# Interface mutations in a minibinder against phosphoglycolate phosphatase

The target was phosphoglycolate phosphatase from Eggerthellaceae.

Target sequence: MERSNLKGFVFDLDGTLLDTLPDLVVLTNETLSRHGYPTHSTEAICGFVGKGAAMLIRRALPAECSDAEVDAVVATWRELFPSLGHANTKPYEGVPELLRELKGRGCRLAVLSNKFDAGTREVIAAHFPGVFDEVHGECTDYPRKPDPTGLEKTIVQLGCDPSEVGYVGDSGTDMEVAVRAHAAPLGVSWGYQSRATLIEGGARVIVDHPRDLLVWAQN

Starting binder sequence: HDEDEFNEVEFEVDDDEDLDEALERLAEKVREFYKKHKENGGDDDEPVRLKIRFPRTKGYGSVIFVGKLSDVEEFIEQAQEYVRRYRRLFR

Backbone model:
Amino acid sequence: MERSNLKGFVFDLDGTLLDTLPDLVVLTNETLSRHGYPTHSTEAICGFVGKGAAMLIRRALPAECSDAEVDAVVATWRELFPSLGHANTKPYEGVPELLRELKGRGCRLAVLSNKFDAGTREVIAAHFPGVFDEVHGECTDYPRKPDPTGLEKTIVQLGCDPSEVGYVGDSGTDMEVAVRAHAAPLGVSWGYQSRATLIEGGARVIVDHPRDLLVWAQN
Amino acid sequence: HDEDEFNEVEFEVDDDEDLDEALERLAEKVREFYKKHKENGGDDDEPVRLKIRFPRTKGYGSVIFVGKLSDVEEFIEQAQEYVRRYRRLFR
Repeated sequence: MERSNLKGFVFDLDGTLLDTLPDLVVLTNETLSRHGYPTHSTEAICGFVGKGAAMLIRRALPAECSDAEVDAVVATWRELFPSLGHANTKPYEGVPELLRELKGRGCRLAVLSNKFDAGTREVIAAHFPGVFDEVHGECTDYPRKPDPTGLEKTIVQLGCDPSEVGYVGDSGTDMEVAVRAHAAPLGVSWGYQSRATLIEGGARVIVDHPRDLLVWAQN
Repeated sequence: HDEDEFNEVEFEVDDDEDLDEALERLAEKVREFYKKHKENGGDDDEPVRLKIRFPRTKGYGSVIFVGKLSDVEEFIEQAQEYVRRYRRLFR
């Protein structure tokens, strides 16, 4: 059930705030090439993202690769991330304006992503300095979505009750984590997954433009 | 990647339309769809999508609500509240 007059908004990063897919394709394919593995199309890599770097790499590698081989490729991928991982990344149209308006209304803002924590902090600091009250990527204390632990902790850090918070995301996993944490699942159509996938994950509302989210924000 | 327009009720709200009239039209549109769905032997618990569009001279908004017709009046009330708030916010 959607809630109106929300005091807090927690956002996914990839496919929601920032169009990171082109840089992820370059980074992933460069990593694969350095290790002598076949590269993939943008479409294939788009299907692999959302569950963290280890899963992205495992899905990109031949099925017979050992855990040790996956780990080695993941290490290279993370090493290359500062130079290749977000060099050409841009916000989706309307996102900067939405964030400015939400802050102007006194809303508390956070990022919660399945991207590794250091990368998440780096990308957000580069593109949205001073905007978010909390920024969390995957780490031991913030396990991957749809485990609700990370979102539950983030909501507390924002000083909100779950009923006062919307989680904004472009994936079925984003909708699932919101449902499990008792926050409002706010699906967006401009990212990487279909409306059908969002509904499957628990979305009861899907918006087509960042500005449309303002309807639920406090005044 | 958007695949399915079936089981979707579309409703359009004009900026110049009287709000009370728009809300009543929305309710009538959803109730009419519910009656037709029941007459065709449809399942009250099957998900239905309500797409609301707000065409304007300078861009427009669009939202999809997902719900079940087993609780049609609650579904209508949620959609009407969204329309009311949208009209107030973006007039």

All structures and binding outcomes were computed, and none was checked by experiment.

## Round 1: Phe54 to Tyr, Leu89 to Glu

In the starting binder, Phe54 (strand 2) had no lasting target contact, while Leu89 (helix 2) lay against target Arg105, Leu214 and Val215. Due to their mutation to Tyr and Glu, respectively, the predicted interaction was reinforced, and this variant became the baseline.

Tyr54 hydrogen-bonded to target Asp212, and Glu89 formed a salt bridge with Arg105 while still touching Leu214. Binder Val63 gained contact with target Val207 and Asp212, although binder Ser62 and Tyr82 lost hydrogen bonds to Asp212. Both mutations gave a charged target residue a polar partner, so either may have helped.

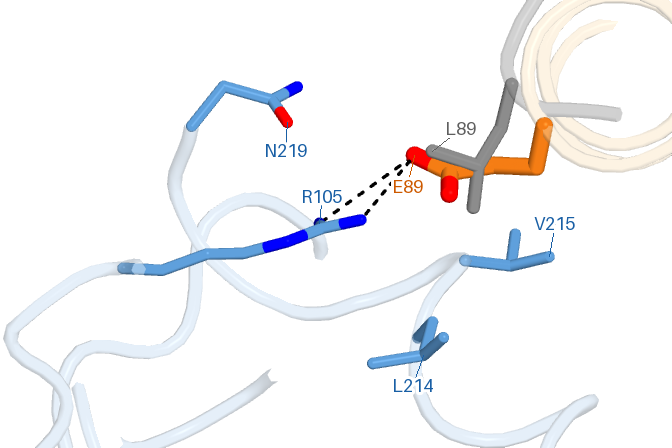
Leu89 to Glu near target Arg105, Leu214 and Val215, with the old side chain gray, the new one orange and target residues blue. Only one of the repeated predictions is pictured each time, with dashes for its possible hydrogen bonds; only those that persist from model to model count as bonds in the text.

## Round 2: Arg56 to Phe, Phe90 to Ile

Loop residue Arg56 touched target His209 and sat near the like-charged Arg211, while Phe90 (helix 2) rested on target Arg211 and Val215. The binder was altered to Phe56 and Ile90. Its modelled grip was thereby loosened, and the baseline stood.

Phe56 reached Arg211, but Ile90 disengaged, and binder Val63 left target Val207. The shorter, β-branched isoleucine probably could not reach as far as phenylalanine.

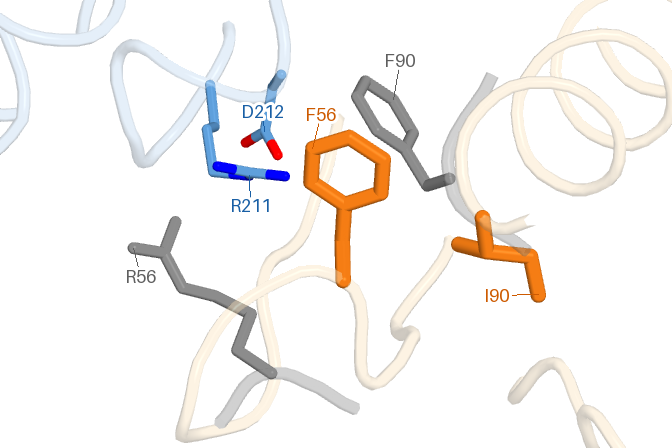
Arg56 to Phe and Phe90 to Ile near target Arg211 and Asp212, with the old binder superimposed on the new pose.

## Round 3: Arg49 to Lys, Phe90 to Leu

Arg49 (strand 2), which leaned on target Ile199, became Lys, and Phe90, beside target Arg211 and Val215, became Leu. The predicted effect was that binding grew neither stronger nor weaker, and neither mutation was kept.

Lys49 still touched Ile199, and Leu90 met target Arg211, Leu214 and Val215. Position 90 apparently needed no aromatic ring, provided a hydrophobic side chain fitted this patch.

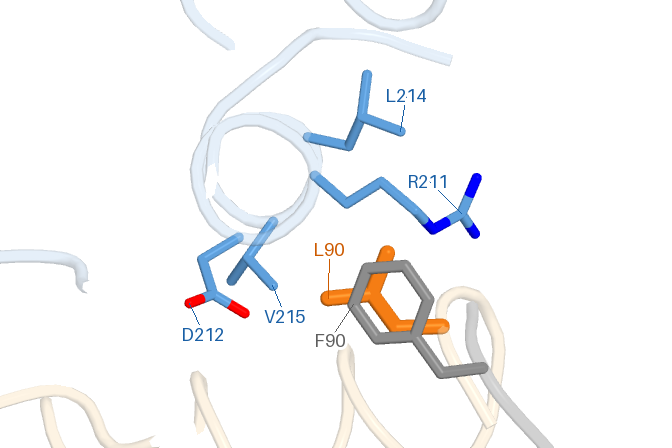
Phe90 to Leu with target Arg211, Leu214 and Val215.

## Round 4: Ile64 to Lys, Arg85 to Leu

Ile64 (strand 3) touched target Arg195 and paired with the backbone of target Ile206. Arg85 (helix 2) lay against target Val215 and hydrogen-bonded to its backbone. The Lys64/Leu85 variant was predicted to bind less avidly than the baseline and was dropped.

The backbone pairing survived, but Lys64 brought a positive charge close to Arg195, and Leu85 traded Val215 for target Ser4. Binder Phe65 and Val66 also lost packing against target Trp216 and Arg204, respectively. Charge repulsion was a plausible cause, though it was not isolated.

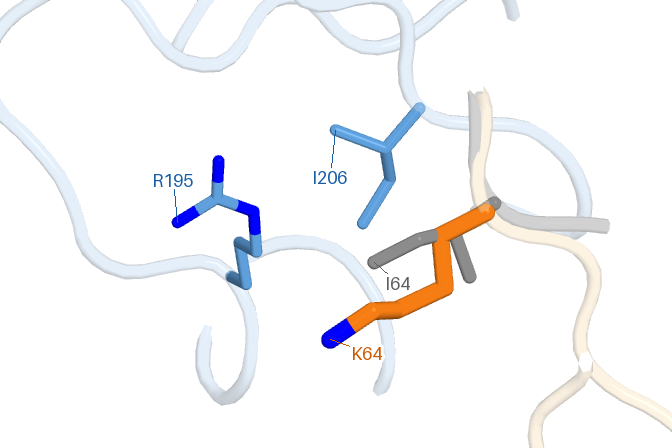
Ile64 to Lys with target Arg195 and Ile206.

## Round 5: Val63 to Phe, Gln78 to Glu, Arg85 to Lys

Val63 (strand 3) contacted target Val207 and Asp212, Gln78 (helix 2) grazed target Met1 and Glu2, and Arg85 held target Val215. Due to their mutation to Phe, Glu and Lys, the computed interaction was undermined, so the baseline remained.

Phe63 met target Val207 and Trp216, Glu78 formed a salt bridge with target Arg204, and Lys85 shifted to target Ser4. Binder Phe65 lost target Val205 and Trp216, while binder Tyr82 swapped Val215 for Val205. The bulky new ring may have displaced these neighbours.

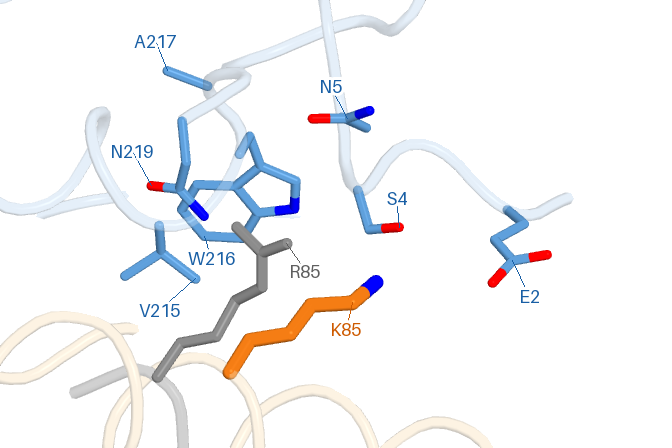
Arg85 to Lys with target Ser4, Asn5, Val215 and Trp216.

## Round 6: Arg56 to Leu, Gln78 to Trp

The binder was altered by placing Leu at Arg56, beside target His209 and Arg211, and Trp at Gln78, which skimmed target Met1 and Glu2. Its predicted grip stayed about as it was, and the baseline was retained.

Leu56 rested on Arg211, and Trp78 spread over target Glu2, Arg204 and Val205. The contacts did not explain why added packing and the removal of a like charge brought no benefit.

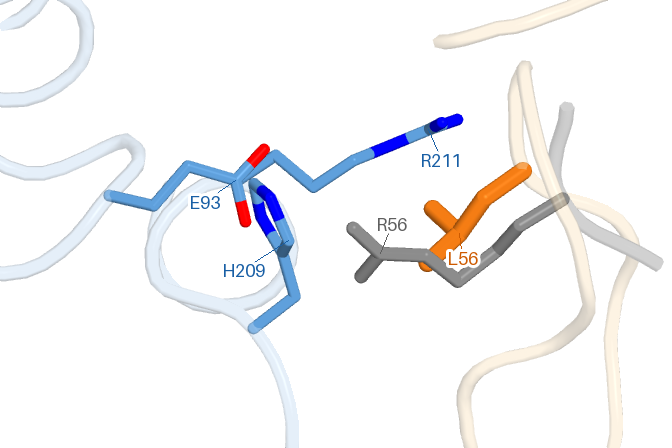
Arg56 to Leu with target Glu93, His209 and Arg211.

## Round 7: Glu89 to Ala, Phe90 to Ile

Glu89, which paired with target Arg105 and touched Leu214, became Ala, while Phe90, on target Arg211 and Val215, became Ile. The expected effect was that binding became far weaker, and the variant was discarded.

Neither new residue kept a persistent contact. Shortening both side chains probably left the end of helix 2 without an anchor.

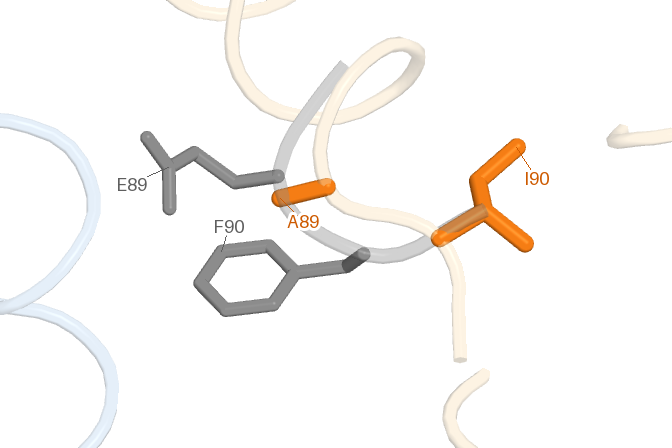
Glu89 to Ala and Phe90 to Ile, with the old binder superimposed on the new pose and no target residue within drawing range.

## Round 8: Gln78 to Met, Tyr82 to Ser

Gln78 lay at the fringe of target Met1 and Glu2, and Tyr82, a helical turn away, covered target Val215 and Trp216. The Met78/Ser82 variant was expected to bind less avidly than the baseline and was not kept.

Met78 settled against Met1, but Ser82 scarcely reached Val215 and Trp216. A small polar side chain was probably poor cover for this hydrophobic surface.

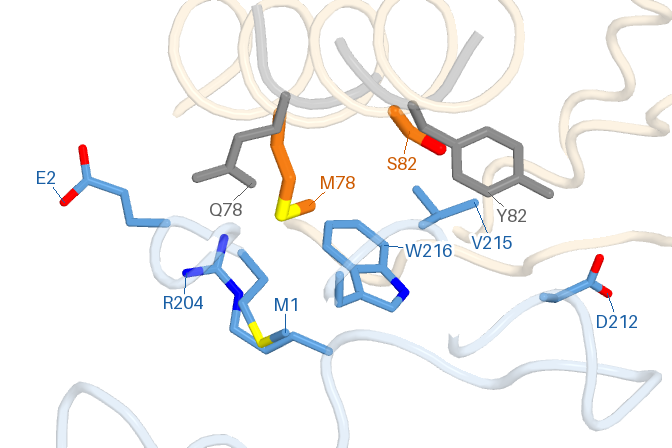
Gln78 to Met and Tyr82 to Ser with target Met1, Glu2, Val215 and Trp216.

## Round 9: Glu89 to Ala, Phe90 to Tyr

Glu89, the partner of target Arg105, again became Ala, and Phe90, against target Arg211 and Val215, became Tyr. Due to these mutations, the modelled interaction was undermined, leaving the baseline in place.

Ala89 again lost contact, whereas Tyr90 left Val215 but stayed on Arg211 and hydrogen-bonded to its backbone. That foothold may explain why the loss was smaller than in round 7, which differed only by having Ile90.

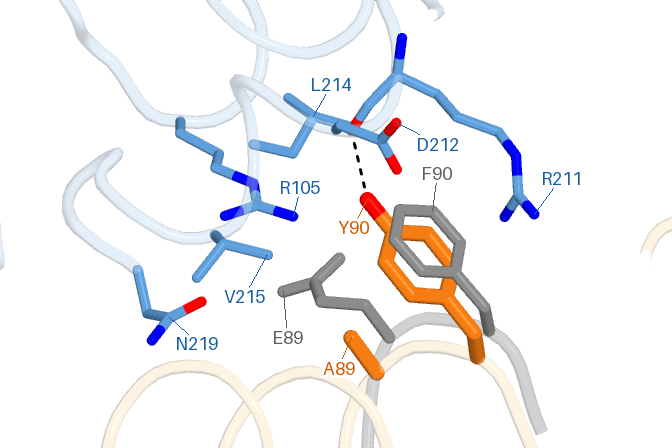
Glu89 to Ala and Phe90 to Tyr with target Arg105, Arg211, Leu214 and Val215.

## Round 10: Tyr86 to Leu, Phe90 to Thr

Tyr86 (helix 2) only brushed target Val215, while Phe90 engaged both that residue and target Arg211. The binder was altered to Leu86 and Thr90. Its computed grip was thereby loosened, and both mutations were dropped.

Leu86 remained marginal, and Thr90 fell out of contact. Like isoleucine, the β-branched threonine seemed to lack the necessary reach.

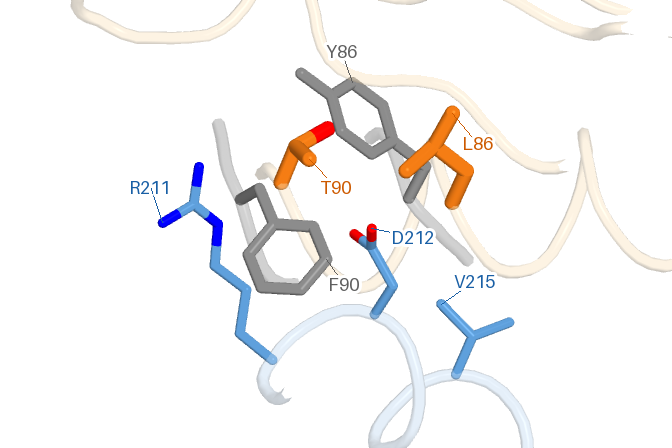
Tyr86 to Leu and Phe90 to Thr with target Arg211, Asp212 and Val215.

## Round 11: Arg56 to Leu, Ser62 to Glu

Arg56, next to target His209, became Leu. Ser62 (strand 3), which hydrogen-bonded to target Asp208 through both backbone and side chain, became Glu. The predicted effect was that binding weakened, so the baseline stood.

Leu56 only grazed target Arg211. Glu62 kept the backbone pairing but placed its carboxylate near that of Asp208. Since Leu56 had been tolerated in round 6, repulsion between these acids was the likelier cause.

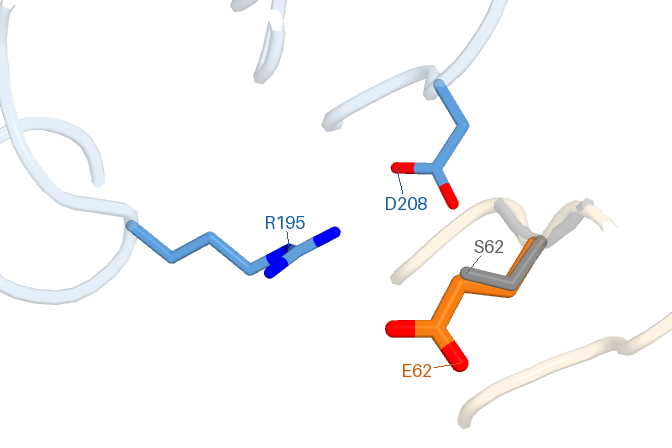
Ser62 to Glu with target Arg195 and Asp208.

## Round 12: Gln78 to Met, Arg85 to Trp

Gln78 lightly touched target Met1 and Glu2, and Arg85 bonded to the backbone of target Val215. The Met78/Trp85 variant was predicted to bind about as well as the baseline and was not adopted.

Met78 brushed target Arg204, and Trp85 lay across target Leu214 and Val215. Binder Tyr82 left target Trp216 and gained a hydrogen bond to target Asp212, while binder Glu89 lost its salt bridge. Gains and losses may have cancelled.

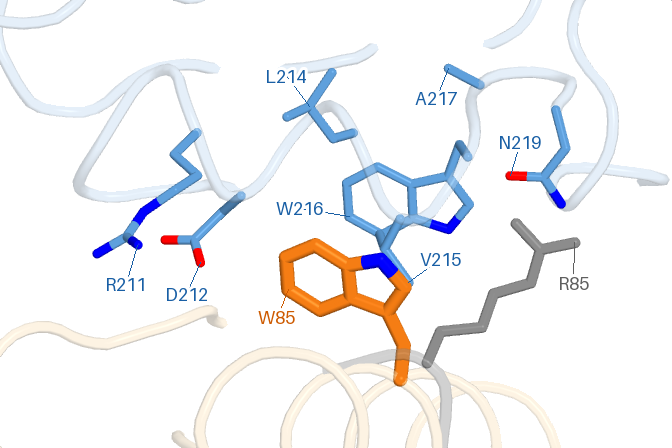
Arg85 to Trp with target Leu214, Val215 and Trp216.

## Round 13: Arg49 to Gln, Val63 to Ile, Gln78 to Met

Arg49 touched target Ile199, Val63 sat against target Val207 and Asp212, and Gln78 skimmed the target's N-terminus. Due to their mutation to Gln, Ile and Met, the predicted interaction was reinforced, and all three entered the baseline.

Gln49 retained Ile199 and hydrogen-bonded to target Arg195, Ile63 kept valine's partners, and Met78 contacted target Met1. Binder Glu8 gained a salt bridge with Arg195, although binder Lys51 also came near that charge. A neutral hydrogen-bonding group at position 49 plausibly suited Arg195 better than Arg or Lys had, but its contribution was not isolated.

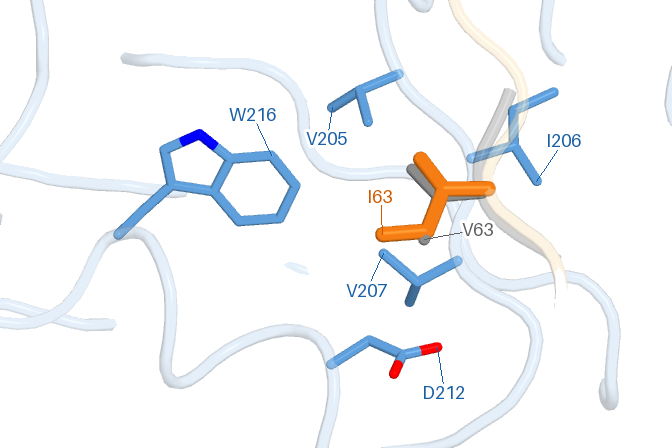
Val63 to Ile with target Val205, Val207, Asp212 and Trp216.

## Round 14: Gly61 to Asn, Phe90 to Trp

The binder was altered by placing Asn at Gly61 (strand 3), which just reached target Asp208, and Trp at Phe90, on target Arg211 and Val215. Its modelled grip was thereby loosened, and the variant was set aside.

Asn61 only skirted target His209, Arg211 and Asp212. Trp90 kept Arg211 but lost Val215, and binder Glu89 lifted from target Leu214 and Val215. The indole may have been too large, though losing glycine's flexibility could also have mattered.

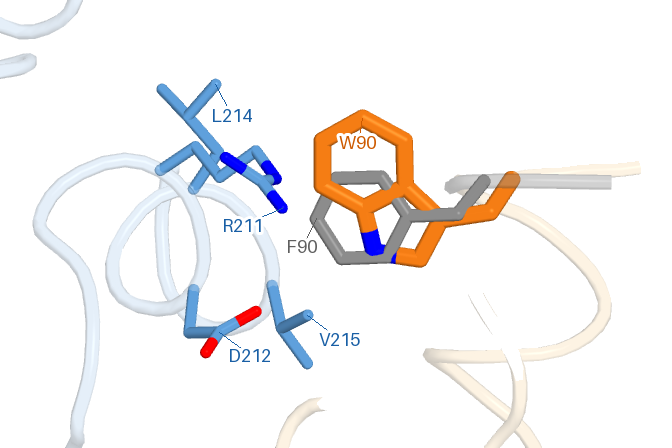
Phe90 to Trp with target Arg211, Leu214 and Val215.

## Round 15: Asp2 to Met, Arg85 to Leu

Loop residue Asp2, at the edge of target Ala196, became Met. Arg85, which now touched target Ser4 and Val215 and hydrogen-bonded to target Asn5 and the Val215 backbone, became Leu. The expected effect was that binding became neither stronger nor weaker, and the baseline remained.

Met2 found no stable partner, Leu85 made only glancing contacts, and binder Met78 left target Met1. The hydrogen bonds of Arg85 thus seemed dispensable, which pointed to Lys64 as the liability in round 4.

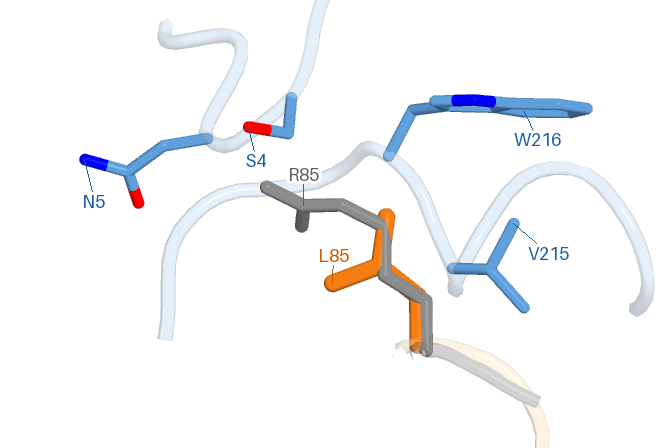
Arg85 to Leu with target Ser4, Asn5, Val215 and Trp216.

## Round 16: Val66 to His, Phe90 to Tyr

Val66 (strand 3) nestled against target Ile199 and Arg204 and paired with the latter's backbone, while Phe90 rested on target Arg211 and Val215. The His66/Tyr90 variant was predicted to bind far less avidly than the baseline and was discarded.

His66 kept Ile199 and the backbone pairing but lost packing and another hydrogen bond with Arg204. Tyr90 retained phenylalanine's partners and bonded to the Arg211 backbone. The larger, more polar histidine was therefore the likelier cause, although a cost from tyrosine was not excluded.

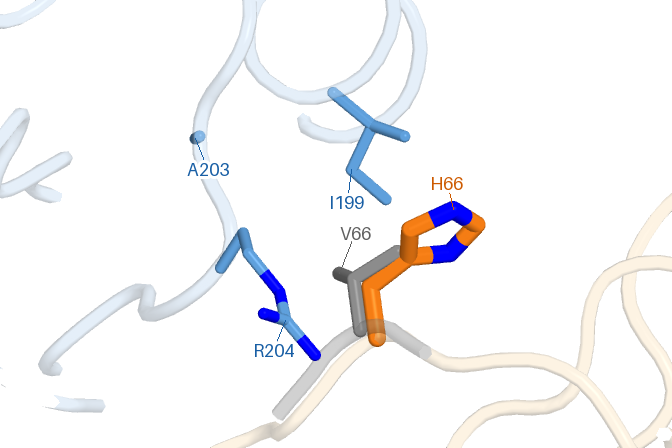
Val66 to His with target Ile199, Ala203 and Arg204.

## Round 17: Ser62 to Thr, Phe75 to Gln

Ser62, hydrogen-bonded to target Asp208, became Thr, and Phe75 (helix 2), which had no regular target partner, became Gln. Due to these mutations, the computed interaction was reinforced, and both joined the baseline.

Thr62 paired backbone to backbone with Asp208, while Gln75 stayed off the interface. Binder Pro47 and Met78 gained contact with target Ile199 and Arg204, respectively. Threonine's preference for β-strands may have steadied the pairing, but an indirect effect of Gln75 was also possible.

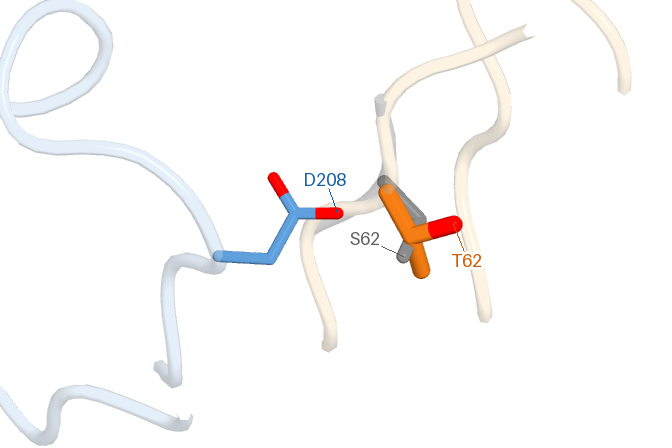
Ser62 to Thr with target Asp208.

## The final design

The round 17 variant was the best overall and was predicted to bind far better than the start, with a confidently modelled interface. It carried Arg49 to Gln, Phe54 to Tyr, Ser62 to Thr, Val63 to Ile, Phe75 to Gln, Gln78 to Met and Leu89 to Glu.

Final binder sequence: HDEDEFNEVEFEVDDDEDLDEALERLAEKVREFYKKHKENGGDDDEPVQLKIRYPRTKGYGTIIFVGKLSDVEEQIEMAQEYVRRYRREFR

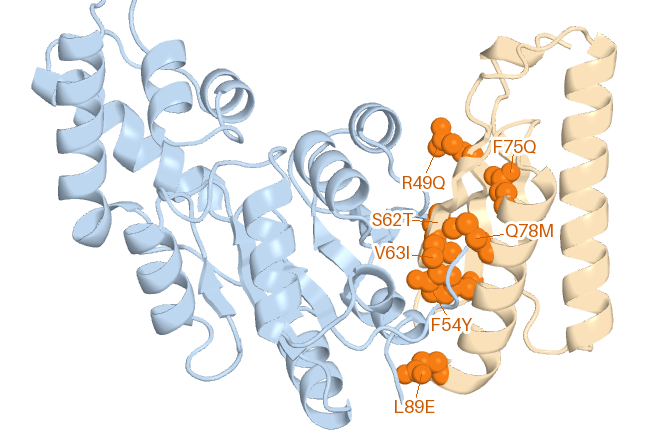
The final complex, with the target pale blue, the binder pale orange and side chains that differ from the start as orange spheres.

## What the predictions favored

Because mutations were always combined, preferences at single positions remained inferences. The predictions favored a binder strand whose positions 62, 64 and 66 paired with the backbones of target Asp208, Ile206 and Arg204. β-Branched side chains suited it: Thr62, Ile63, Ile64 and Val66. Alongside, aromatic Phe65 and Tyr82 covered the target's hydrophobic Val205, Val215 and Trp216, and Phe or Leu at position 90 reached target Arg211.

Around this core, the favored designs gave target charges polar partners: binder Gln49 for Arg195, Tyr54 for Asp212 and Glu89 for Arg105, though that salt bridge was once lost without net cost. Binder positions 56, 78 and 85 appeared more permissive.

The predictions argued against like charges on the strand (Lys64 near target Arg195, Glu62 near target Asp208), bulky rings at positions 63 and 66, a small polar residue at 82, and β-branched or oversized side chains at 90, especially Ile90 combined with Ala89.